Target, long-chain acyl-CoA thioesterase FadM from Bacillales (possibly a single domain of it): MNHITELQTRYCESDALGHINSVSYFIYLEQARVNFILDSKIISNIKDWPFVLASIRCDLKRQIYINDFLLIKSFISEINQSSFKLEHEIYNKDSHELLAVGSVVIVHFNFDEQKSVVLSSDMRKKLKEFKK
Starting minibinder, 93 residues: SLVKEWVKEQGYELLEEKRERLPTDKPNGEAWRSKVEVKSKRLVSIIDILKSLGDFLAARGYRLIIKSAEQINNYEPKIPFAIVPMIPEVIPN

The site on the target combines a helix with a neighboring strand. The helix presents Ser22, Val23, Phe26, Ile27 and Glu30, a largely greasy surface. The strand runs from Val52 to Leu60, with Arg57 and Asp59 as its charged members. Asp15, Leu17 and Asn21 lie in loops nearby, and Phe109 adds an aromatic surface from another strand.

The binder meets this site with two elements. From its second helix, Ile46, Ile47 and Leu50 rest against target Phe26, with Ile46 also reaching target Ile56 and Ile47 reaching target Ile27. Its third strand pairs with the target strand through backbone hydrogen bonds: Lys67 with Leu60, Ala69 with Cys58, Gln71 with Ile56, and Asn73 with Ala54. Around this pairing, binder Arg63 forms a salt bridge with target Asp15, Glu70 forms one with target Arg57, and Tyr75 sits against target Val52 and Phe109.

Structures and outcomes alike are computed, not measured: each effect is read by comparing the scores a structure prediction model gives the interface before and after a change. The starting design is the first template, and a variant replaces it only by ranking better.

Variant 1: Glu70 to Trp

This substitution falls in the middle of the binder's third strand. It ranks worse than the template, which stays in place. In the template, Glu70 lies against target Arg57 and forms a salt bridge with it. Trp is large, aromatic and uncharged, so it cannot replace that ionic pairing, which probably contributes to the loss. The model does not settle on a dependable position for the variant, so no new contacts can be read.

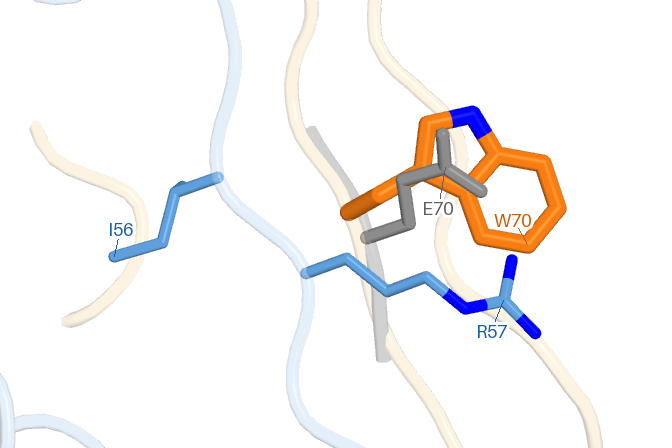
Glu70 to Trp beside target Ile56 and Arg57, with the old side chain in gray, the new one in orange and the target's residues in blue. These views use one predicted model apiece and draw its polar contacts as dashes; only those that persist from model to model count as bonds in the text.

Variant 2: Ile46 to Val, Ile47 to Val and Arg63 to Lys

Two substitutions trim the second helix, and the third exchanges one positive residue for another on the third strand. Together they are predicted to weaken binding, and the template is unchanged. Ile46 and Ile47 both cover target Phe26, while Arg63 pairs with target Asp15. Val is smaller than Ile and may fill the greasy surface less well, but the three changes come together and none can be singled out. Here too the predicted complex is too uncertain to show replacement contacts.

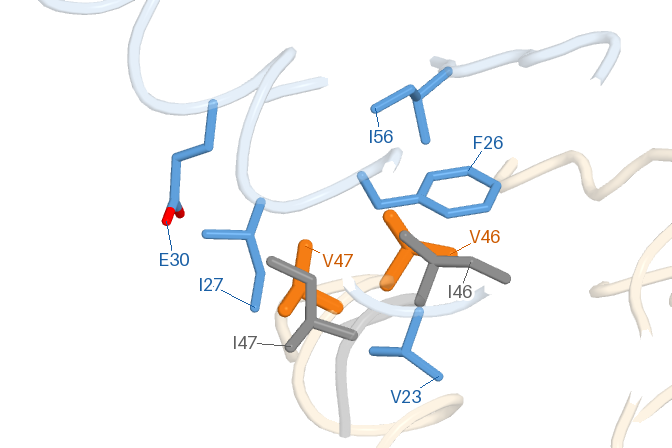
Ile46 to Val and Ile47 to Val near target Val23, Phe26, Ile27, Glu30 and Ile56.

Variant 3: Leu50 to Ala

Leu50 sits one helical turn beyond Ile46 and Ile47. Cutting it back to Ala is inferior by the score, so the template carries on. Leu50 covers target Phe26 in the template. Ala keeps the greasy character but loses most of the bulk, which likely leaves the aromatic ring less well covered. With no trustworthy placement of the variant, that remains an inference.

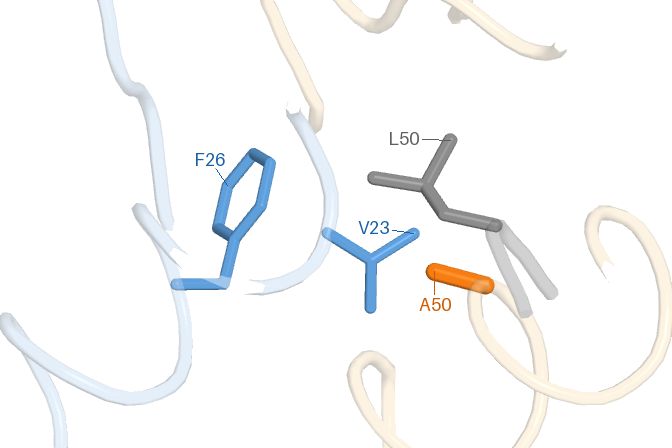
Leu50 to Ala near target Val23 and Phe26.

Variant 4: Asp55 to Asn

This substitution lies farther along the second helix and swaps a negative side chain for a neutral one of similar size. The variant ranks worse, and the template is kept. Asp55 has no steady contact with the target, so the interface offers no explanation. The variant's own pose is also uncertain. The result is a reminder that a residue away from the contact surface can still matter to the prediction.

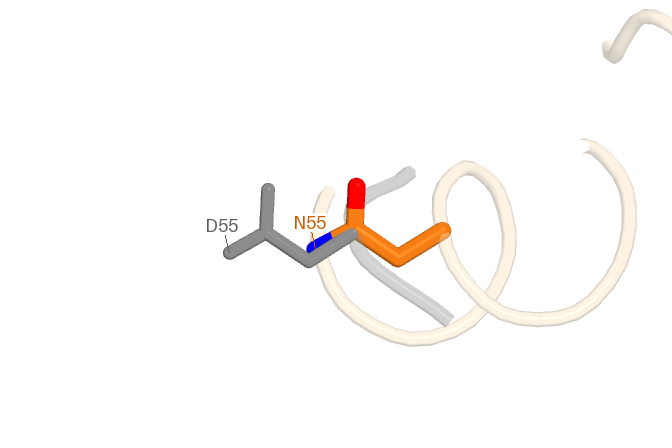
Asp55 to Asn, with no target residue close enough to be drawn.

Variant 5: Glu70 to Asp

The third strand is changed at position 70 again, this time with the negative charge retained. The substitution is predicted to impair binding, and the template does not change. Glu70 holds target Arg57 through a salt bridge. Asp carries the same charge on a shorter side chain, so reach may be what suffers. The model gives no reliable arrangement in which to check whether the pairing survives.

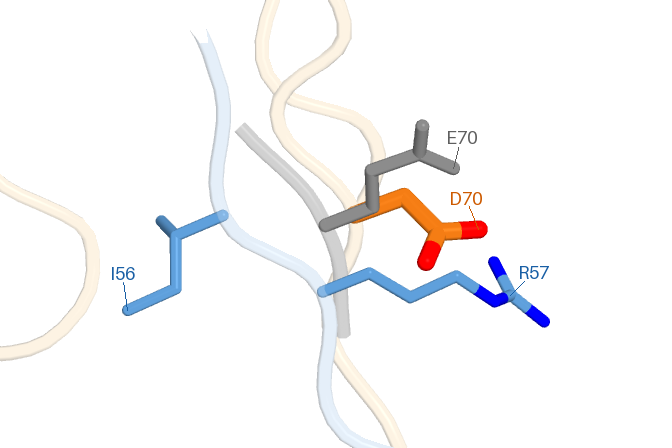
Glu70 to Asp near target Ile56 and Arg57, with the variant laid onto the earlier design's pose.

Variant 6: Ile47 to Arg

Here a greasy residue of the second helix becomes a long, positively charged one. The outcome is a predicted loss, and the starting design is still the template. Ile47 rests against target Phe26 and Ile27. A charged side chain is a poor match for that hydrophobic surface, which plausibly accounts for the result. Once more, the modelled complex is not firm enough to tell where Arg47 goes.

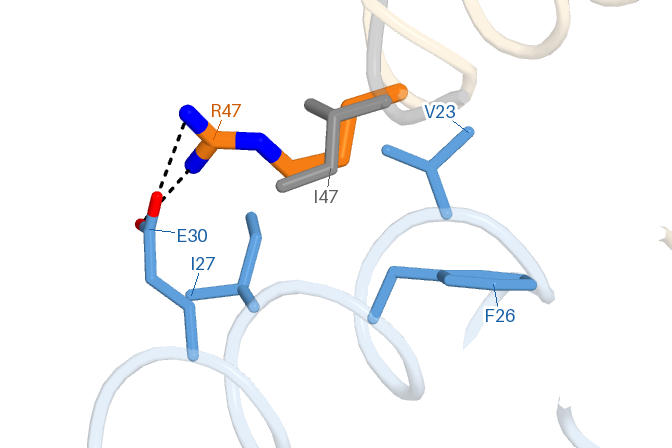
Ile47 to Arg near target Val23, Phe26, Ile27 and Glu30.

Variant 7: Gln71 to Leu

On the third strand, a polar side chain gives way to a greasy one of similar size. The variant is far superior by the score and becomes the new template. Residue 71 keeps its backbone pairing with target Ile56, and Leu71 now also covers the Ile56 side chain. Matching a greasy residue with another is a likely source of the predicted gain. The gain comes even though the salt bridge between binder Arg63 and target Asp15 disappears from the model.

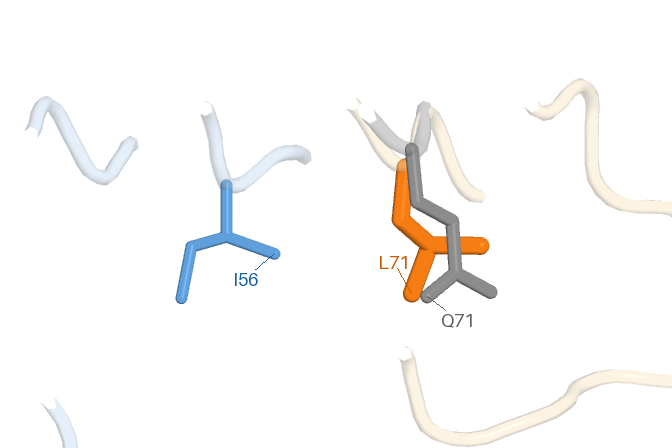
Gln71 to Leu beside target Ile56.

Variant 8: Ile46 to Leu, Ile47 to Ala and Tyr75 to Phe

Two substitutions fall on the second helix and one in the loop after the third strand. The set ranks far worse, leaving the Leu71 design as the template. Leu46 keeps the contacts of Ile46 with target Phe26 and Ile56. Ala47, by contrast, gives up Phe26 and Ile27 and retains only a slight touch on Val23. Phe75 still meets Val52 and gains Leu53, but loses Ala54, Val107 and Phe109. The shrunken side chain at 47 may well be costly, though the combination does not prove it.

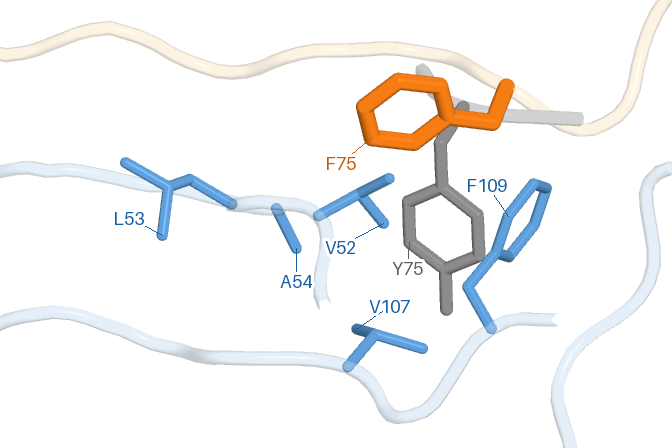
Tyr75 to Phe near target Val52, Leu53, Ala54, Val107 and Phe109.

Variant 9: Asn73 to Leu

This substitution, near the end of the third strand, trades a polar side chain for a greasy one. It is predicted to weaken binding strongly, and the template remains the Leu71 design. The backbone pairing with target Ala54 survives, but the Asn73 side chain's hydrogen bond to the backbone of Leu53 is gone, since Leu cannot make one. Tyr75 picks up a bond to that same backbone. Elsewhere, Ile66 loses its backbone hydrogen bond to target Ser22, and Leu71 no longer covers Ile56. These scattered losses may together explain the drop.

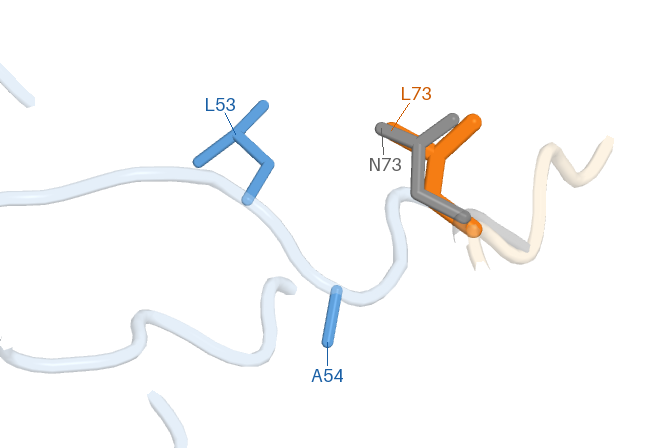
Asn73 to Leu near target Leu53 and Ala54.

Variant 10: Lys51 to Phe

On the second helix, next to Leu50, a positive side chain becomes a large aromatic one. The variant is much inferior by the score, and the template stands. Lys51 makes only slight contact with target Val23, whereas Phe51 sits firmly against it. The visible change is therefore an added greasy contact, and the contacts do not explain the loss.

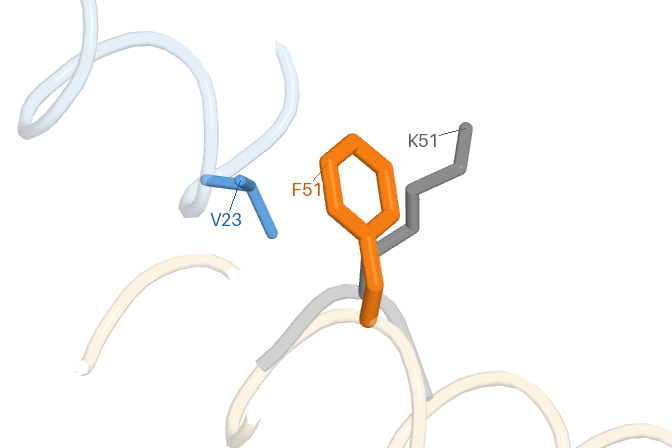
Lys51 to Phe beside target Val23.

Variant 11: Asn73 to Leu, Val84 to Met and Pro88 to Ile

Leu returns at position 73, now accompanied by two substitutions on the binder's fourth strand. The trio ranks better and becomes the template. Leu73 keeps the backbone pairing with target Ala54 and now rests against Leu53, while Tyr75 hydrogen-bonds to the Leu53 backbone. Leu71 loses its side-chain contact with Ile56. Neither Met84 nor Ile88 has a steady target contact, yet Leu73 alone fares far worse, so the pair appears to make the difference. They may act within the binder, but the contacts cannot show how, or which of the two matters.

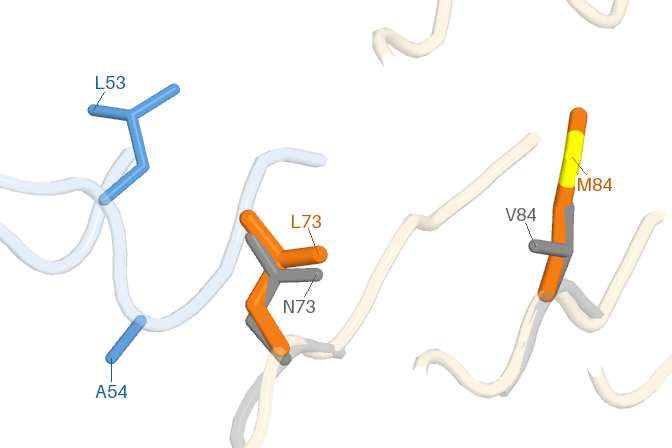
Asn73 to Leu and Val84 to Met, with target Leu53 and Ala54 drawn.

Variant 12: Ile72 to His

This strand position lies between Leu71 and Leu73. The substitution leaves the ranking about the same, so the template is not replaced. Ile72 only grazes target Ala54 and Ser55, while His72 sits more firmly against Ser55. The added contact brings no clear predicted benefit, perhaps because this position carries little of the interface.

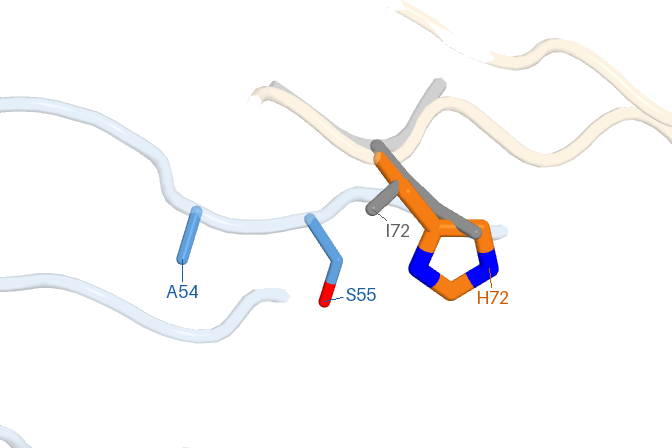
Ile72 to His near target Ala54 and Ser55.

Variant 13: Gly54 to Arg

On the second helix, a residue without a side chain becomes a long, positively charged one. The variant is predicted to improve binding and is carried forward as the template. Gly54 has no steady target contact. Arg54 hydrogen-bonds to target Asn21 and lies against Val23, and Leu50 now reaches Val23 as well. A long polar side chain that can engage a polar loop residue is a plausible reason for the gain.

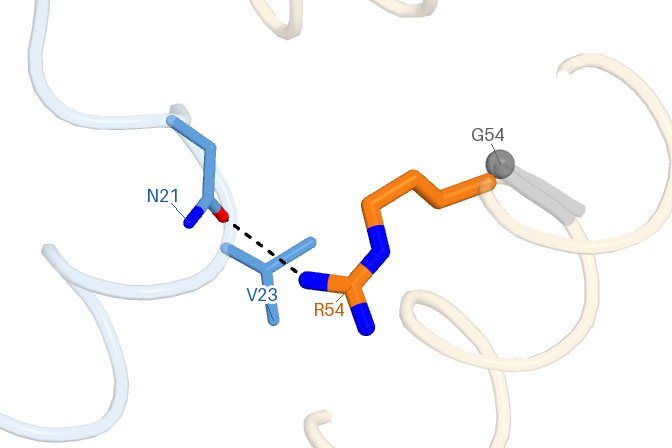
Gly54 to Arg near target Asn21 and Val23.

Variant 14: Asn28 to Asp, Ile65 to Asp and Val90 to Lys

These substitutions fall in a loop, on the third strand and on the fourth strand. Together they rank far worse, and the Arg54 design stays the template. Residues 28 and 90 have no steady target contact before or after, and residue 65 merely grazes Ser22 in both cases. The changes appear elsewhere: Ile46 loses Phe26, Arg54 loses its bond to Asn21, and Ile66 loses Leu60. Leu43 gains target Phe111, and the Leu64 backbone gains a bond to Ser22. Putting charge in place of greasy side chains at 65 and 90 may disturb the binder, but no single substitution can be blamed.

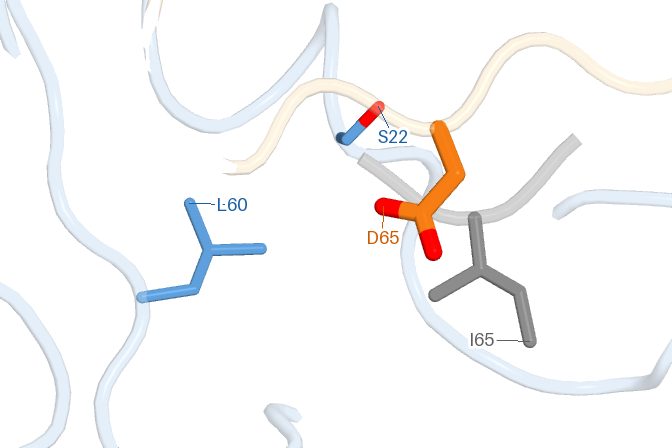
Ile65 to Asp near target Ser22 and Leu60.

Variant 15: Ile72 to Lys

Position 72 is changed again, now to a long, positive side chain. The score is essentially level with the template's, and the template is retained. Lys72 grazes target Ala54 and Ser55 just as Ile72 does. With so light a contact before and after, a neutral result is unsurprising.

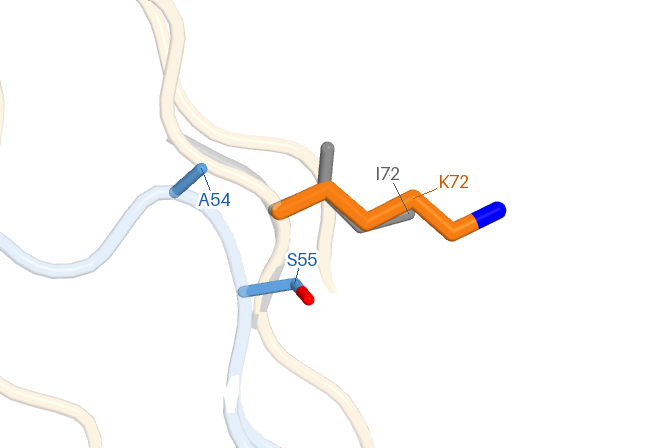
Ile72 to Lys near target Ala54 and Ser55.

Variant 16: Arg63 to Gln

At the start of the third strand, a positive side chain becomes a neutral polar one. No meaningful difference in ranking follows, and the template is unchanged. In the current template Arg63 only grazes target Asp15 and Leu17. Gln63 forms a hydrogen bond with Asp15, which may offset the loss of positive charge.

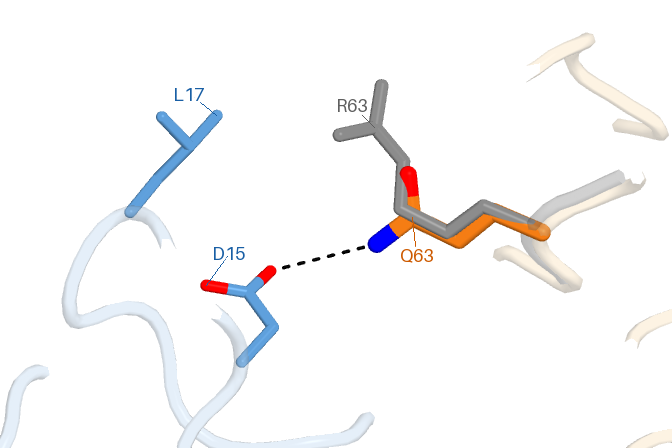
Arg63 to Gln near target Asp15 and Leu17.

Variant 17: Ile47 to Met, Arg63 to Ala and Leu71 to Phe

One substitution falls on the second helix and two on the third strand. The combination is predicted to weaken binding greatly, and the template holds. Met47 keeps target Ile27 and gains Val23 but loses Phe26 and Glu30. Ala63 has no steady contact. Phe71 keeps its backbone pairing with Ile56 and adds side-chain contact with Phe26 and Ile56, while Pro77 gains Gln114. Arg54 loses its bond to Asn21. The larger ring at 71 may crowd its surroundings despite the added contacts, but the three effects cannot be separated.

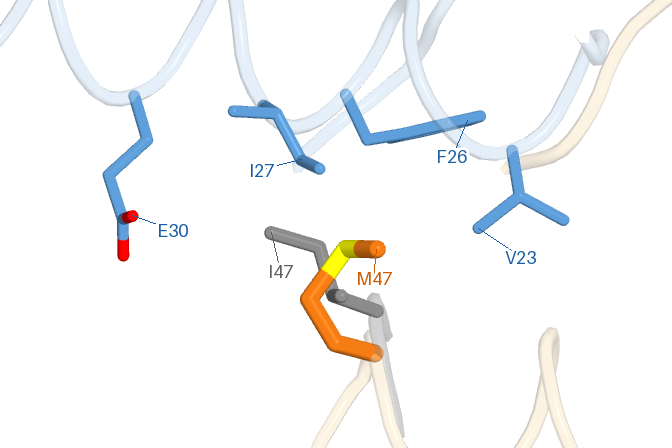
Ile47 to Met near target Val23, Phe26, Ile27 and Glu30.

Variant 18: Glu70 to Asp

The shorter acid is placed at position 70 once more, now in the Arg54 design. It ranks far worse, and the template is kept. This time the model is clear about the contacts: Asp70 still lies against target Arg57 and still forms the salt bridge. The listed contacts therefore do not explain the size of the loss. The shorter side chain may hold the pairing less favorably.

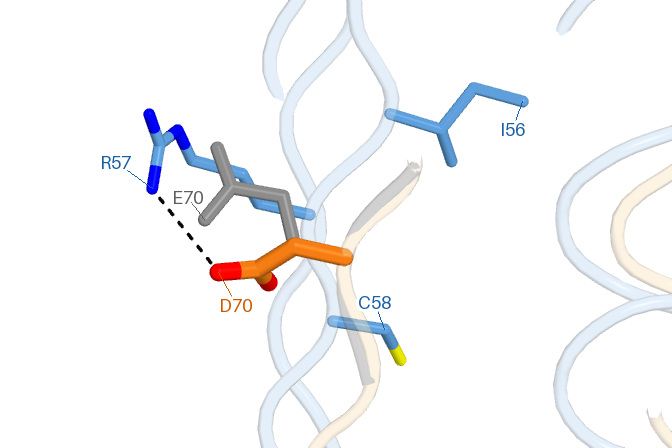
Glu70 to Asp near target Ile56, Arg57 and Cys58.

The overall best is the design from variant 13, which carries Arg54, Leu71, Leu73, Met84 and Ile88 and ranks far better than the starting design: SLVKEWVKEQGYELLEEKRERLPTDKPNGEAWRSKVEVKSKRLVSIIDILKSLRDFLAARGYRLIIKSAELILNYEPKIPFAIMPMIIEVIPN

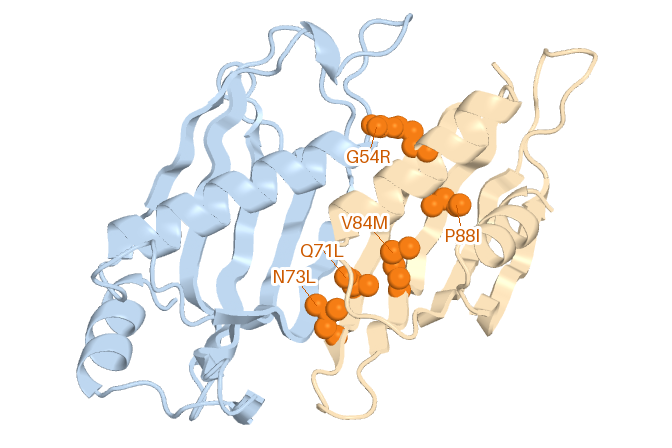
The whole final complex, with the target in pale blue, the binder in pale orange and the side chains that differ from the start as orange spheres.

What this target wants from a binder, as far as the predictions go, is a greasy helix face beside a well-paired strand. On the helix, positions 46, 47 and 50 cover target Phe26 and its neighbors. The predictions favor keeping Leu at 50 over Ala, and Ile at 47 over Arg. Val, Ala and Met at 47 also appear only in losing variants, though always with other changes. Position 54 favors a long polar side chain that can reach target Asn21 and Val23.

On the strand, backbone pairing with target residues 54 to 60 forms the frame, and the side chains refine it. Position 70 favors Glu opposite target Arg57; Trp and Asp both lose, so negative charge alone is not enough. Position 71 favors Leu over Gln, while Phe there is untested on its own. Leu at 73 is favored only together with Met84 and Ile88. Positions 63 and 72 look more forgiving, since Gln at 63 and His or Lys at 72 change little.

The predictions advise against charge on the greasy helix face, against trimming the side chains that cover Phe26, and against assuming that more contact means a better design: Phe51 adds contact and still ranks far worse. Residues away from the interface deserve care too, as Asp55 shows.